# Reading an Antibody Interface on an HPt Domain, One Mutation at a Time

One aspartate stands out on this target. It sits in an acidic loop, and the starting antibody holds it from two sides: an arginine from VH pairs with its negative charge, while a serine from VL hydrogen-bonds to its backbone. The target is an HPt domain-containing protein from bacterial candidate phyla; domains of this family typically relay phosphoryl groups in bacterial signalling.

Target: MTPRDGQLDESPVRMSLALGRVDGDKDLLEELVHTFQEDLSERVAALTAAIRRGDDQETFHAAHSLRGPLGILCAEKALALAEELETLGRAGRLGGAAAVGEAFEREMTKVAAFLSSFDWKSL

Starting design, an antibody Fv: VH: QVQLQQPGAELVKPGTSMKLSCKASGYTFTYDVVHWVKQRPGQGLEWIGMIIEAIDYTKYNENFKSKATLTVDKSSSTAYMQFSSLTSEDSAVYYCVRRFYSDSEDGSLNTYWGQGTTLTVSS VL: DIVLTQSPASLAVSLGQRATISCRASESDSSGKDIVIHWYQQKPGQPPKLLIFRDSIRLSGIPVRFSGSGSRTDFTLTINPVEADDVATYYCHQSSIGPPTFGSGTKLEIK

A model of the two together, with the target as the first chain:
Amino acid sequence: MTPRDGQLDESPVRMSLALGRVDGDKDLLEELVHTFQEDLSERVAALTAAIRRGDDQETFHAAHSLRGPLGILCAEKALALAEELETLGRAGRLGGAAAVGEAFEREMTKVAAFLSSFDWKSL
Amino acid sequence: QVQLQQPGAELVKPGTSMKLSCKASGYTFTYDVVHWVKQRPGQGLEWIGMIIEAIDYTKYNENFKSKATLTVDKSSSTAYMQFSSLTSEDSAVYYCVRRFYSDSEDGSLNTYWGQGTTLTVSS
Amino acid sequence: DIVLTQSPASLAVSLGQRATISCRASESDSSGKDIVIHWYQQKPGQPPKLLIFRDSIRLSGIPVRFSGSGSRTDFTLTINPVEADDVATYYCHQSSIGPPTFGSGTKLEIK
Repeated sequence: MTPRDGQLDESPVRMSLALGRVDGDKDLLEELVHTFQEDLSERVAALTAAIRRGDDQETFHAAHSLRGPLGILCAEKALALAEELETLGRAGRLGGAAAVGEAFEREMTKVAAFLSSFDWKSL
Repeated sequence: QVQLQQPGAELVKPGTSMKLSCKASGYTFTYDVVHWVKQRPGQGLEWIGMIIEAIDYTKYNENFKSKATLTVDKSSSTAYMQFSSLTSEDSAVYYCVRRFYSDSEDGSLNTYWGQGTTLTVSS
Repeated sequence: DIVLTQSPASLAVSLGQRATISCRASESDSSGKDIVIHWYQQKPGQPPKLLIFRDSIRLSGIPVRFSGSGSRTDFTLTINPVEADDVATYYCHQSSIGPPTFGSGTKLEIK
């Protein structure tokens, strides 16, 4: 079985796919990204704090609110982690949520770095 | 099978407000952009606007900003276009259009057009 | 707004011959963004059907006799050879710059 080295280069945000979702409208996509960046760290902090204090309802709501932006921007790994946290919060099963929350926080750090350094002219 | 279902025809009087509907079969509109297009008899196609429900975003052609309002009802998977006040110049075929880029198909475009609603505004 | 000017407005072509439909975009505006053209076929009583995506990419199921070409502001749809099933109106369309716009259409007839 041959190792798949290309998987190590996977982008945290698939910007070309996100551009397709807004029908090739680069100005709209840039607007959406900037709006998301404005409160990104606050939203991540709110979700991780809810997990730490065992707040099922706030974990659910905070994770749920991130799905729209993450989905439109095609941040697929972050979206999957947010969906998992949403499910744990809805079910009241935060016993396993700390590890998922840490993985989500790490992934969102990658997303934030990618977005802040993205060359809009490369599209 | 994916379909966008629109009523075939609507006959209304001038001055009336009404909603044209576009119902998705077999899935939800979560991250999709829904467009609306007008076509008068023997004339070309005119873009009206678009809505992204996942992030509560709408964008309109300037010529339609005072005429049309776009909404989506998530629970019924139905997009709507509401007219503020109908005139005979609003008589046309109206299409809803959904575009979806699939990651698993290497960015292939999936475009779904409703069959169109023939709107007749007559006194 | 980008204006798409199609020519000719109507075209009569013998079966088995070549049809050529032109689409000229107004200026690519001061932003320097590229214009990307899609081609639609519309038969009476039906919604438009996408044939060619992003200038030259044929969608799955579209016969190879349909081809798109061009760049910048001048784009062409070629149908070769023309068959009876090709009787329709053809529209070019852009969604890459400003509000989406459509060409005025080209009616293709046989004879």

Residues are numbered sequentially along each chain, not by an antibody scheme. Both the complexes and the rankings of binding are computed from predicted structures; nothing here is measured, and whether any of these designs really binds is unknown.

The aspartate is Asp23. Its partners are VH Arg99 and VL Ser95, and nearby VH Lys59 pairs with target Asp25 and VL Lys33 with target Asp27. The rest of the site is less polar. VH Tyr31 lies against target Gly71 and Ile72, VH Ile52 and Ile55 cover the same helix and its surroundings, VH Tyr57 rests on target Leu28, and VH Tyr101 on target Gly20.

Each variant below is compared with the reference, meaning the best design so far. The starting design is the first reference.

## 1. VH glycine 107 to leucine

VH Gly107 sits in CDR-H3 and has no lasting contact with the target. What happens when glycine 107 to leucine gives this bare position a greasy side chain?

Result: the mutation is predicted to be tolerated, ranking about level with the reference, which stays unchanged. Leu107 finds no lasting contact either. A hydrophobic side chain probably adds little when it has no surface to cover.

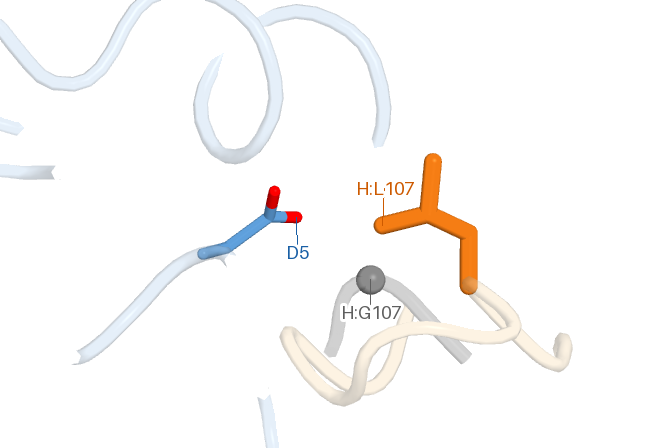
VH glycine 107 to leucine, with the old binder laid onto the new pose: old side chain gray, new one orange, target residue Asp5 blue. Each close-up shows one of several predicted models, with close polar atoms joined by dashes; the text counts only contacts that most of the models share.

## 2. VL aspartate 34 to isoleucine

VL Asp34, in CDR-L1, also has no steady partner on the target. Does it matter if aspartate 34 to isoleucine swaps a charge for a branched hydrophobic side chain?

Result: this variant ranks lower, and the reference stands. Ile34 makes no steady target contact, so the contacts do not explain the drop. A residue can matter without touching the target.

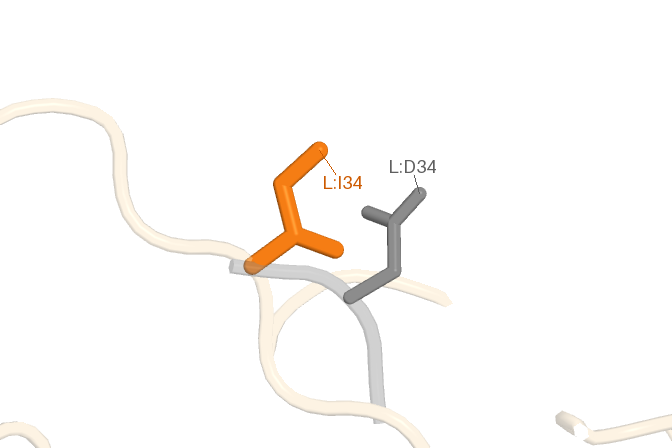
VL aspartate 34 to isoleucine, with no target residue close enough to be drawn.

## 3. VH tyrosine 57 to isoleucine

VH Tyr57, in CDR-H2, lays its ring on target Leu28. Can tyrosine 57 to isoleucine keep that contact with a smaller, non-aromatic side chain?

Result: the mutation is predicted to be strongly damaging, and the reference is kept. Ile57 leaves Leu28 and rests on target Leu32 instead. Two polar contacts appear elsewhere, VH Lys59 with target Glu31 and the backbone of VL Gly98 with target Asp27, but they do not rescue the ranking. The likely reason is that isoleucine is too small to replace the tyrosine's broad surface.

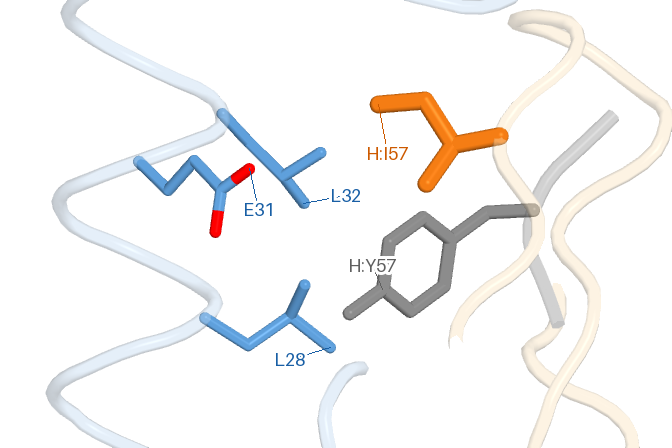
VH tyrosine 57 to isoleucine, with target residues Leu28, Glu31 and Leu32.

## 4. VH tyrosine 31 to threonine

VH Tyr31, in CDR-H1, packs against target Gly71 and Ile72. Would tyrosine 31 to threonine, which keeps a hydroxyl but drops the ring, be enough here?

Result: it is expected to hurt binding badly, so the reference does not change. Thr31 has no reliably predicted placement, so its contacts cannot be read. Losing most of the side chain's size, and its ring with it, is a plausible cause.

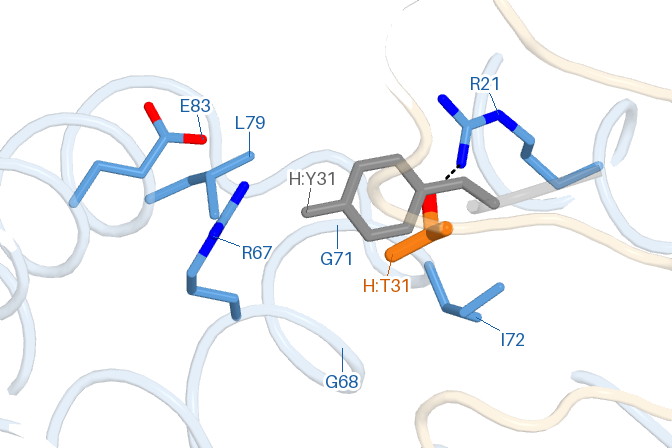
VH tyrosine 31 to threonine, with target residues Arg21, Arg67, Gly68, Gly71, Ile72, Leu79 and Glu83.

## 5. VH tyrosine 57 to aspartate

Back to VH Tyr57 and its contact with target Leu28. What if tyrosine 57 to aspartate puts a short, negative side chain there?

Result: the variant is predicted to bind much worse, and the reference remains. The model gives no trustworthy position for Asp57. A charged group is a poor match for a leucine, and like the isoleucine tried earlier, aspartate lacks tyrosine's broad ring.

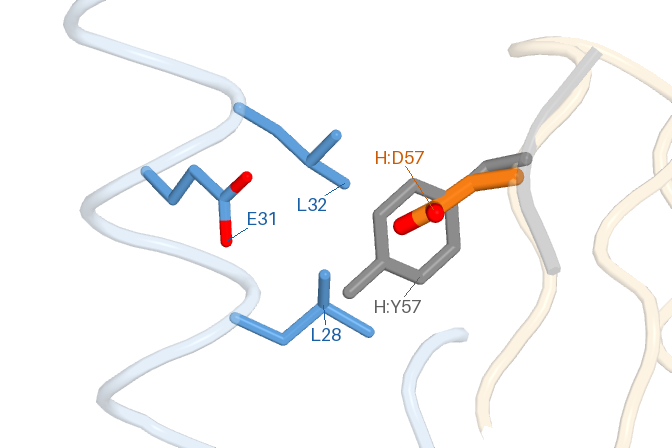
VH tyrosine 57 to aspartate, with the variant laid onto the earlier design's pose and target residues Leu28, Glu31 and Leu32.

## 6. VH tyrosine 31 to histidine

Threonine removed the ring at VH position 31, where tyrosine covers target Gly71 and Ile72. Does tyrosine 31 to histidine, which keeps a smaller and more polar ring, do the same job?

Result: it ranks lower, though not by the wide margin seen with threonine, and the reference stays. His31 hydrogen-bonds to the backbone of target Arg67 and packs on Gly68 and Gly71, but no longer on Ile72. The binding pose shifts: VH Ile55 also leaves Ile72, while VL Lys33 gains contacts with target Lys26 and Glu30, and the VL Gly98 backbone bonds to Asp27. Histidine's smaller, more polar ring may simply cover the apolar surface less well.

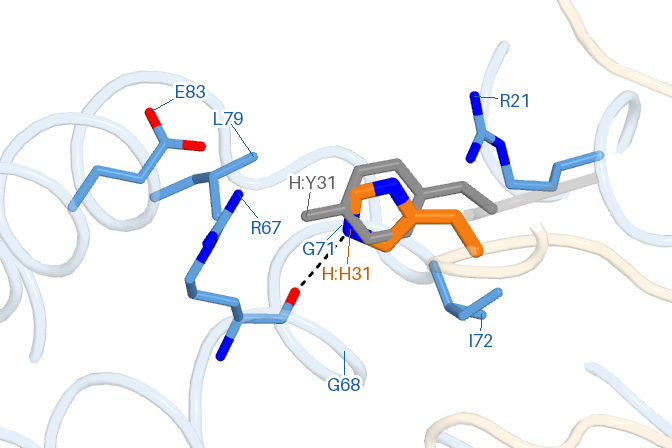
VH tyrosine 31 to histidine, with target residues Arg21, Arg67, Gly68, Gly71, Ile72, Leu79 and Glu83.

## 7. VL serine 95 to aspartate

VL Ser95, in CDR-L3, uses its side chain to hydrogen-bond to the backbone of target Asp23. Can serine 95 to aspartate, still small and polar, take over?

Result: a large drop is predicted, and the reference is unchanged. Asp95 has no dependable modelled position. Repulsion is the likely problem, since the mutation brings a negative charge to a loop already rich in aspartates.

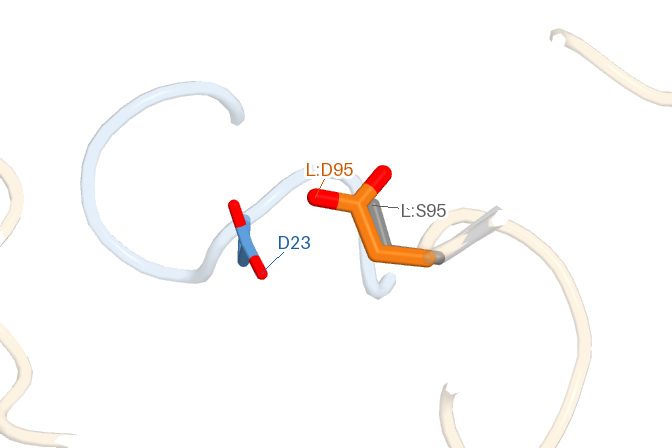
VL serine 95 to aspartate, with the variant laid onto the earlier design's pose and target residue Asp23.

## 8. VL lysine 33 to aspartate

VL Lys33, in CDR-L1, forms a salt bridge with target Asp27. By the same logic, should lysine 33 to aspartate, a full charge reversal, be costly?

Result: the variant ranks about the same as the reference, which is kept. Asp33 does end up near Asp27, like charge beside like charge. The pose shifts, however, and VH Tyr31 gains a hydrogen bond to the backbone of target Arg67, which may offset the lost salt bridge. The contacts do not settle the matter.

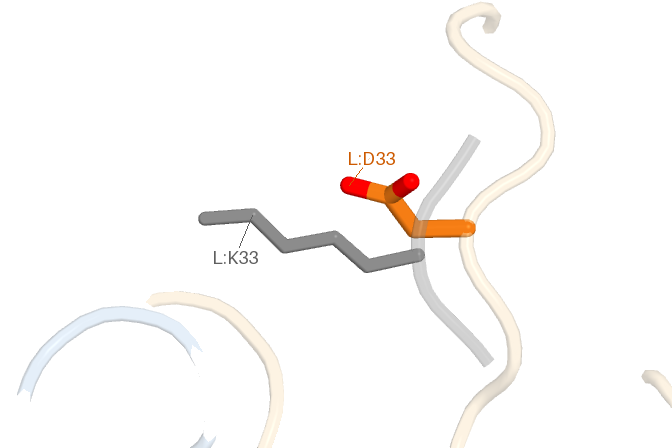
VL lysine 33 to aspartate, with the old binder laid onto the new pose and no target residue close enough to be drawn.

## 9. VH tyrosine 31 to tryptophan

At VH position 31, threonine and histidine are both smaller than the tyrosine that packs on target Gly71 and Ile72. Does tyrosine 31 to tryptophan, with a larger aromatic surface, do better?

Result: it is predicted to be severely damaging, and the reference holds. Trp31 cannot be placed with any certainty. Its extra bulk probably does not fit, so an aromatic ring alone is not sufficient here.

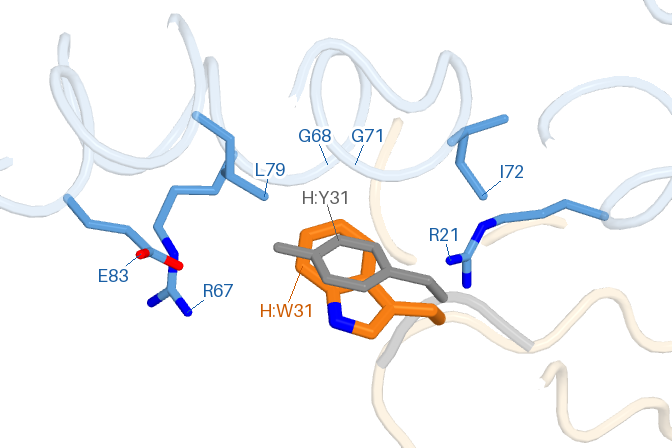
VH tyrosine 31 to tryptophan, with target residues Arg21, Arg67, Gly68, Gly71, Ile72, Leu79 and Glu83.

## 10. VH phenylalanine 100 to glycine

VH Phe100 is a large residue in CDR-H3 with no steady target contact. What follows if phenylalanine 100 to glycine removes its side chain altogether?

Result: the mutation is predicted to be advantageous, and this variant becomes the reference. Gly100 touches nothing lasting itself. The gains are at VH Tyr31, which now hydrogen-bonds to target Arg67 and packs on Arg67 and Gly68, while VH Ile55 loses Ile72. Removing an unused bulky ring may let the surrounding residues settle closer to the target.

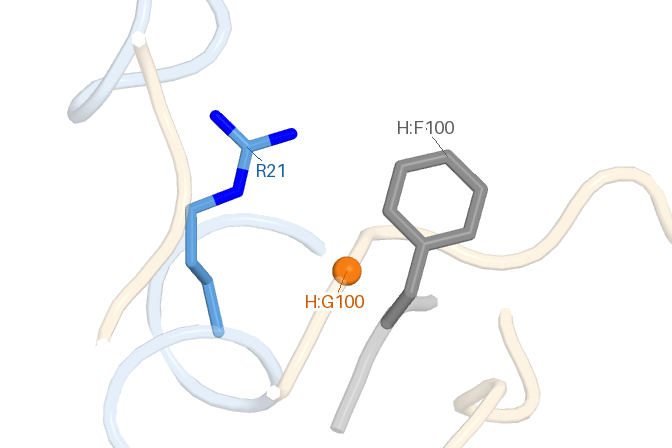
VH phenylalanine 100 to glycine, with target residue Arg21.

## 11. VH glycine 107 to leucine, in the new reference

With Gly100 in place, VH Gly107 now lightly grazes target Leu17. Does glycine 107 to leucine behave as it did in the starting design?

Result: this time it ranks higher, and the variant carrying both Gly100 and Leu107 is the new reference. Leu107 packs on target Gly20. VH Tyr101 moves from Arg21 to Cys74 and Glu76, and the VH Asp103 backbone bonds to target Arg14. Some contacts go, including VH Val33 on target Val22 and one hydrogen bond from VL Ser95 to Asp23. Leucine likely helps here because it now has a surface to cover.

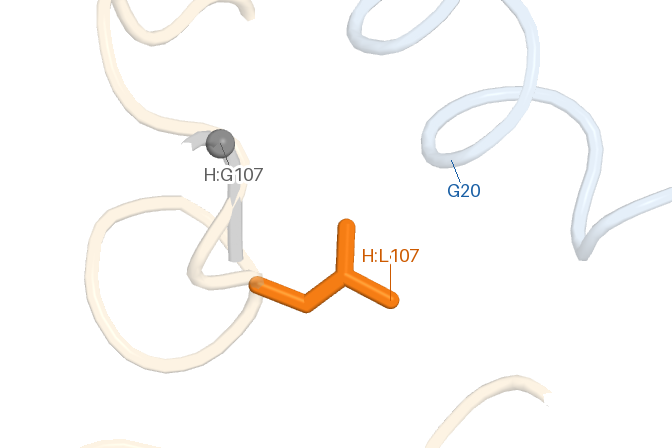
VH glycine 107 to leucine, with the old binder laid onto the new pose and target residue Gly20.

## 12. VL serine 96 to lysine

VL Ser96, in CDR-L3, only skims target Gly24 and Asp27. With so many acids nearby, would serine 96 to lysine pick up a salt bridge?

Result: it is expected to hurt greatly, and the reference is retained. No salt bridge forms; Lys96 merely brushes Gly24 and Leu123. VH Tyr31 loses hydrogen bonds to Arg21 and Arg67, and VH Val33 leaves Arg21, though VH Tyr101 regains Arg21. The long side chain may be too large for this spot.

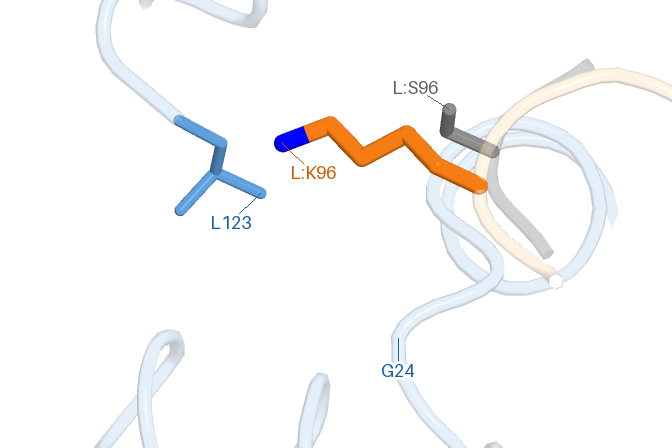
VL serine 96 to lysine, with target residues Gly24 and Leu123.

## 13. VL serine 95 to tyrosine

VL Ser95 still hydrogen-bonds to the backbone of target Asp23 and packs against that residue. Aspartate brought an unwanted charge; does serine 95 to tyrosine, uncharged but much larger, fare better?

Result: the variant is predicted to bind worse, and the reference does not move. Tyr95 keeps both contacts with Asp23, yet the pose shifts. VH Tyr31 gives up its hydrogen bonds to Arg21 and Arg67 for packing on Arg21 and Ile72, and VH Tyr57 gains a hydrogen bond to Glu31. Tyrosine's size probably forces the rearrangement.

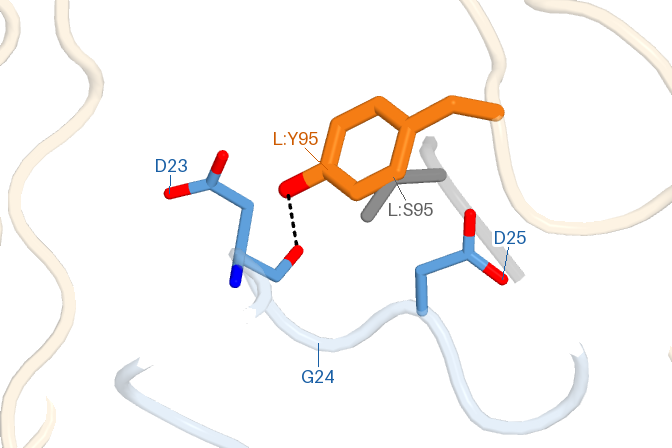
VL serine 95 to tyrosine, with target residues Asp23, Gly24 and Asp25.

## 14. VL aspartate 34 to isoleucine, in the current reference

VL Asp34 still has no steady target contact. Does aspartate 34 to isoleucine look any different now that CDR-H3 has changed?

Result: again it ranks lower, leaving the reference as it was. Ile34 touches nothing lasting. VH Glu105 loses its packing on target Ser16 and Leu17, and VH Tyr101 gains Arg21. Why a residue so far from any contact has this effect is not clear from the model.

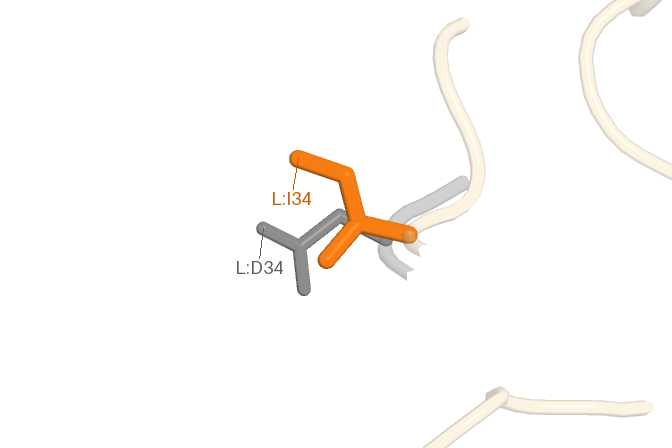
VL aspartate 34 to isoleucine, with no target residue close enough to be drawn.

## The best design

The best design overall is the starting antibody with two VH mutations, phenylalanine 100 to glycine and glycine 107 to leucine. It ranks far higher than the start, though its modelled interface is only moderately certain.

Best design: VH: QVQLQQPGAELVKPGTSMKLSCKASGYTFTYDVVHWVKQRPGQGLEWIGMIIEAIDYTKYNENFKSKATLTVDKSSSTAYMQFSSLTSEDSAVYYCVRRGYSDSEDLSLNTYWGQGTTLTVSS VL: DIVLTQSPASLAVSLGQRATISCRASESDSSGKDIVIHWYQQKPGQPPKLLIFRDSIRLSGIPVRFSGSGSRTDFTLTINPVEADDVATYYCHQSSIGPPTFGSGTKLEIK

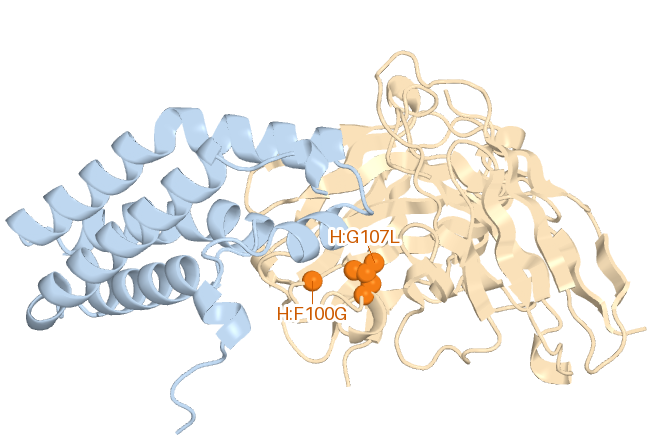
The whole final complex, target pale blue and binder pale orange, with the side chains that differ from the start as orange spheres.

## What this target wants from a binder

The predictions favor tyrosine at VH 31, over the glycine-rich helix start near Arg67 and Ile72. Threonine, histidine and tryptophan all rank lower, so the site seems to want a ring of about tyrosine's size. VH 57 likewise favors tyrosine against Leu28; neither a smaller hydrophobic residue nor an acid replaces it.

Around Asp23, the predictions favor a small, uncharged side chain at VL 95, where serine outranks both aspartate and tyrosine. Serine is also preferred to lysine at VL 96, so nearby acids alone do not justify adding a positive charge. VH Arg99 and Lys59 pair with Asp23 and Asp25 and look worth keeping, but neither was varied. The VL Lys33 salt bridge appears less essential: reversing its charge was tolerated in the starting design, though this was not retested later.

In CDR-H3, glycine is favored over phenylalanine at VH 100, and leucine at VH 107 once that glycine is present. Leucine's benefit depends on its surroundings, since the same mutation made little difference in the starting design. VL Asp34 is best left alone, for reasons the contacts do not reveal.

The predictions therefore advise against excess bulk beside the acidic loop, added negative charge facing Asp23, and loss of the two CDR tyrosines that cover the less polar surface.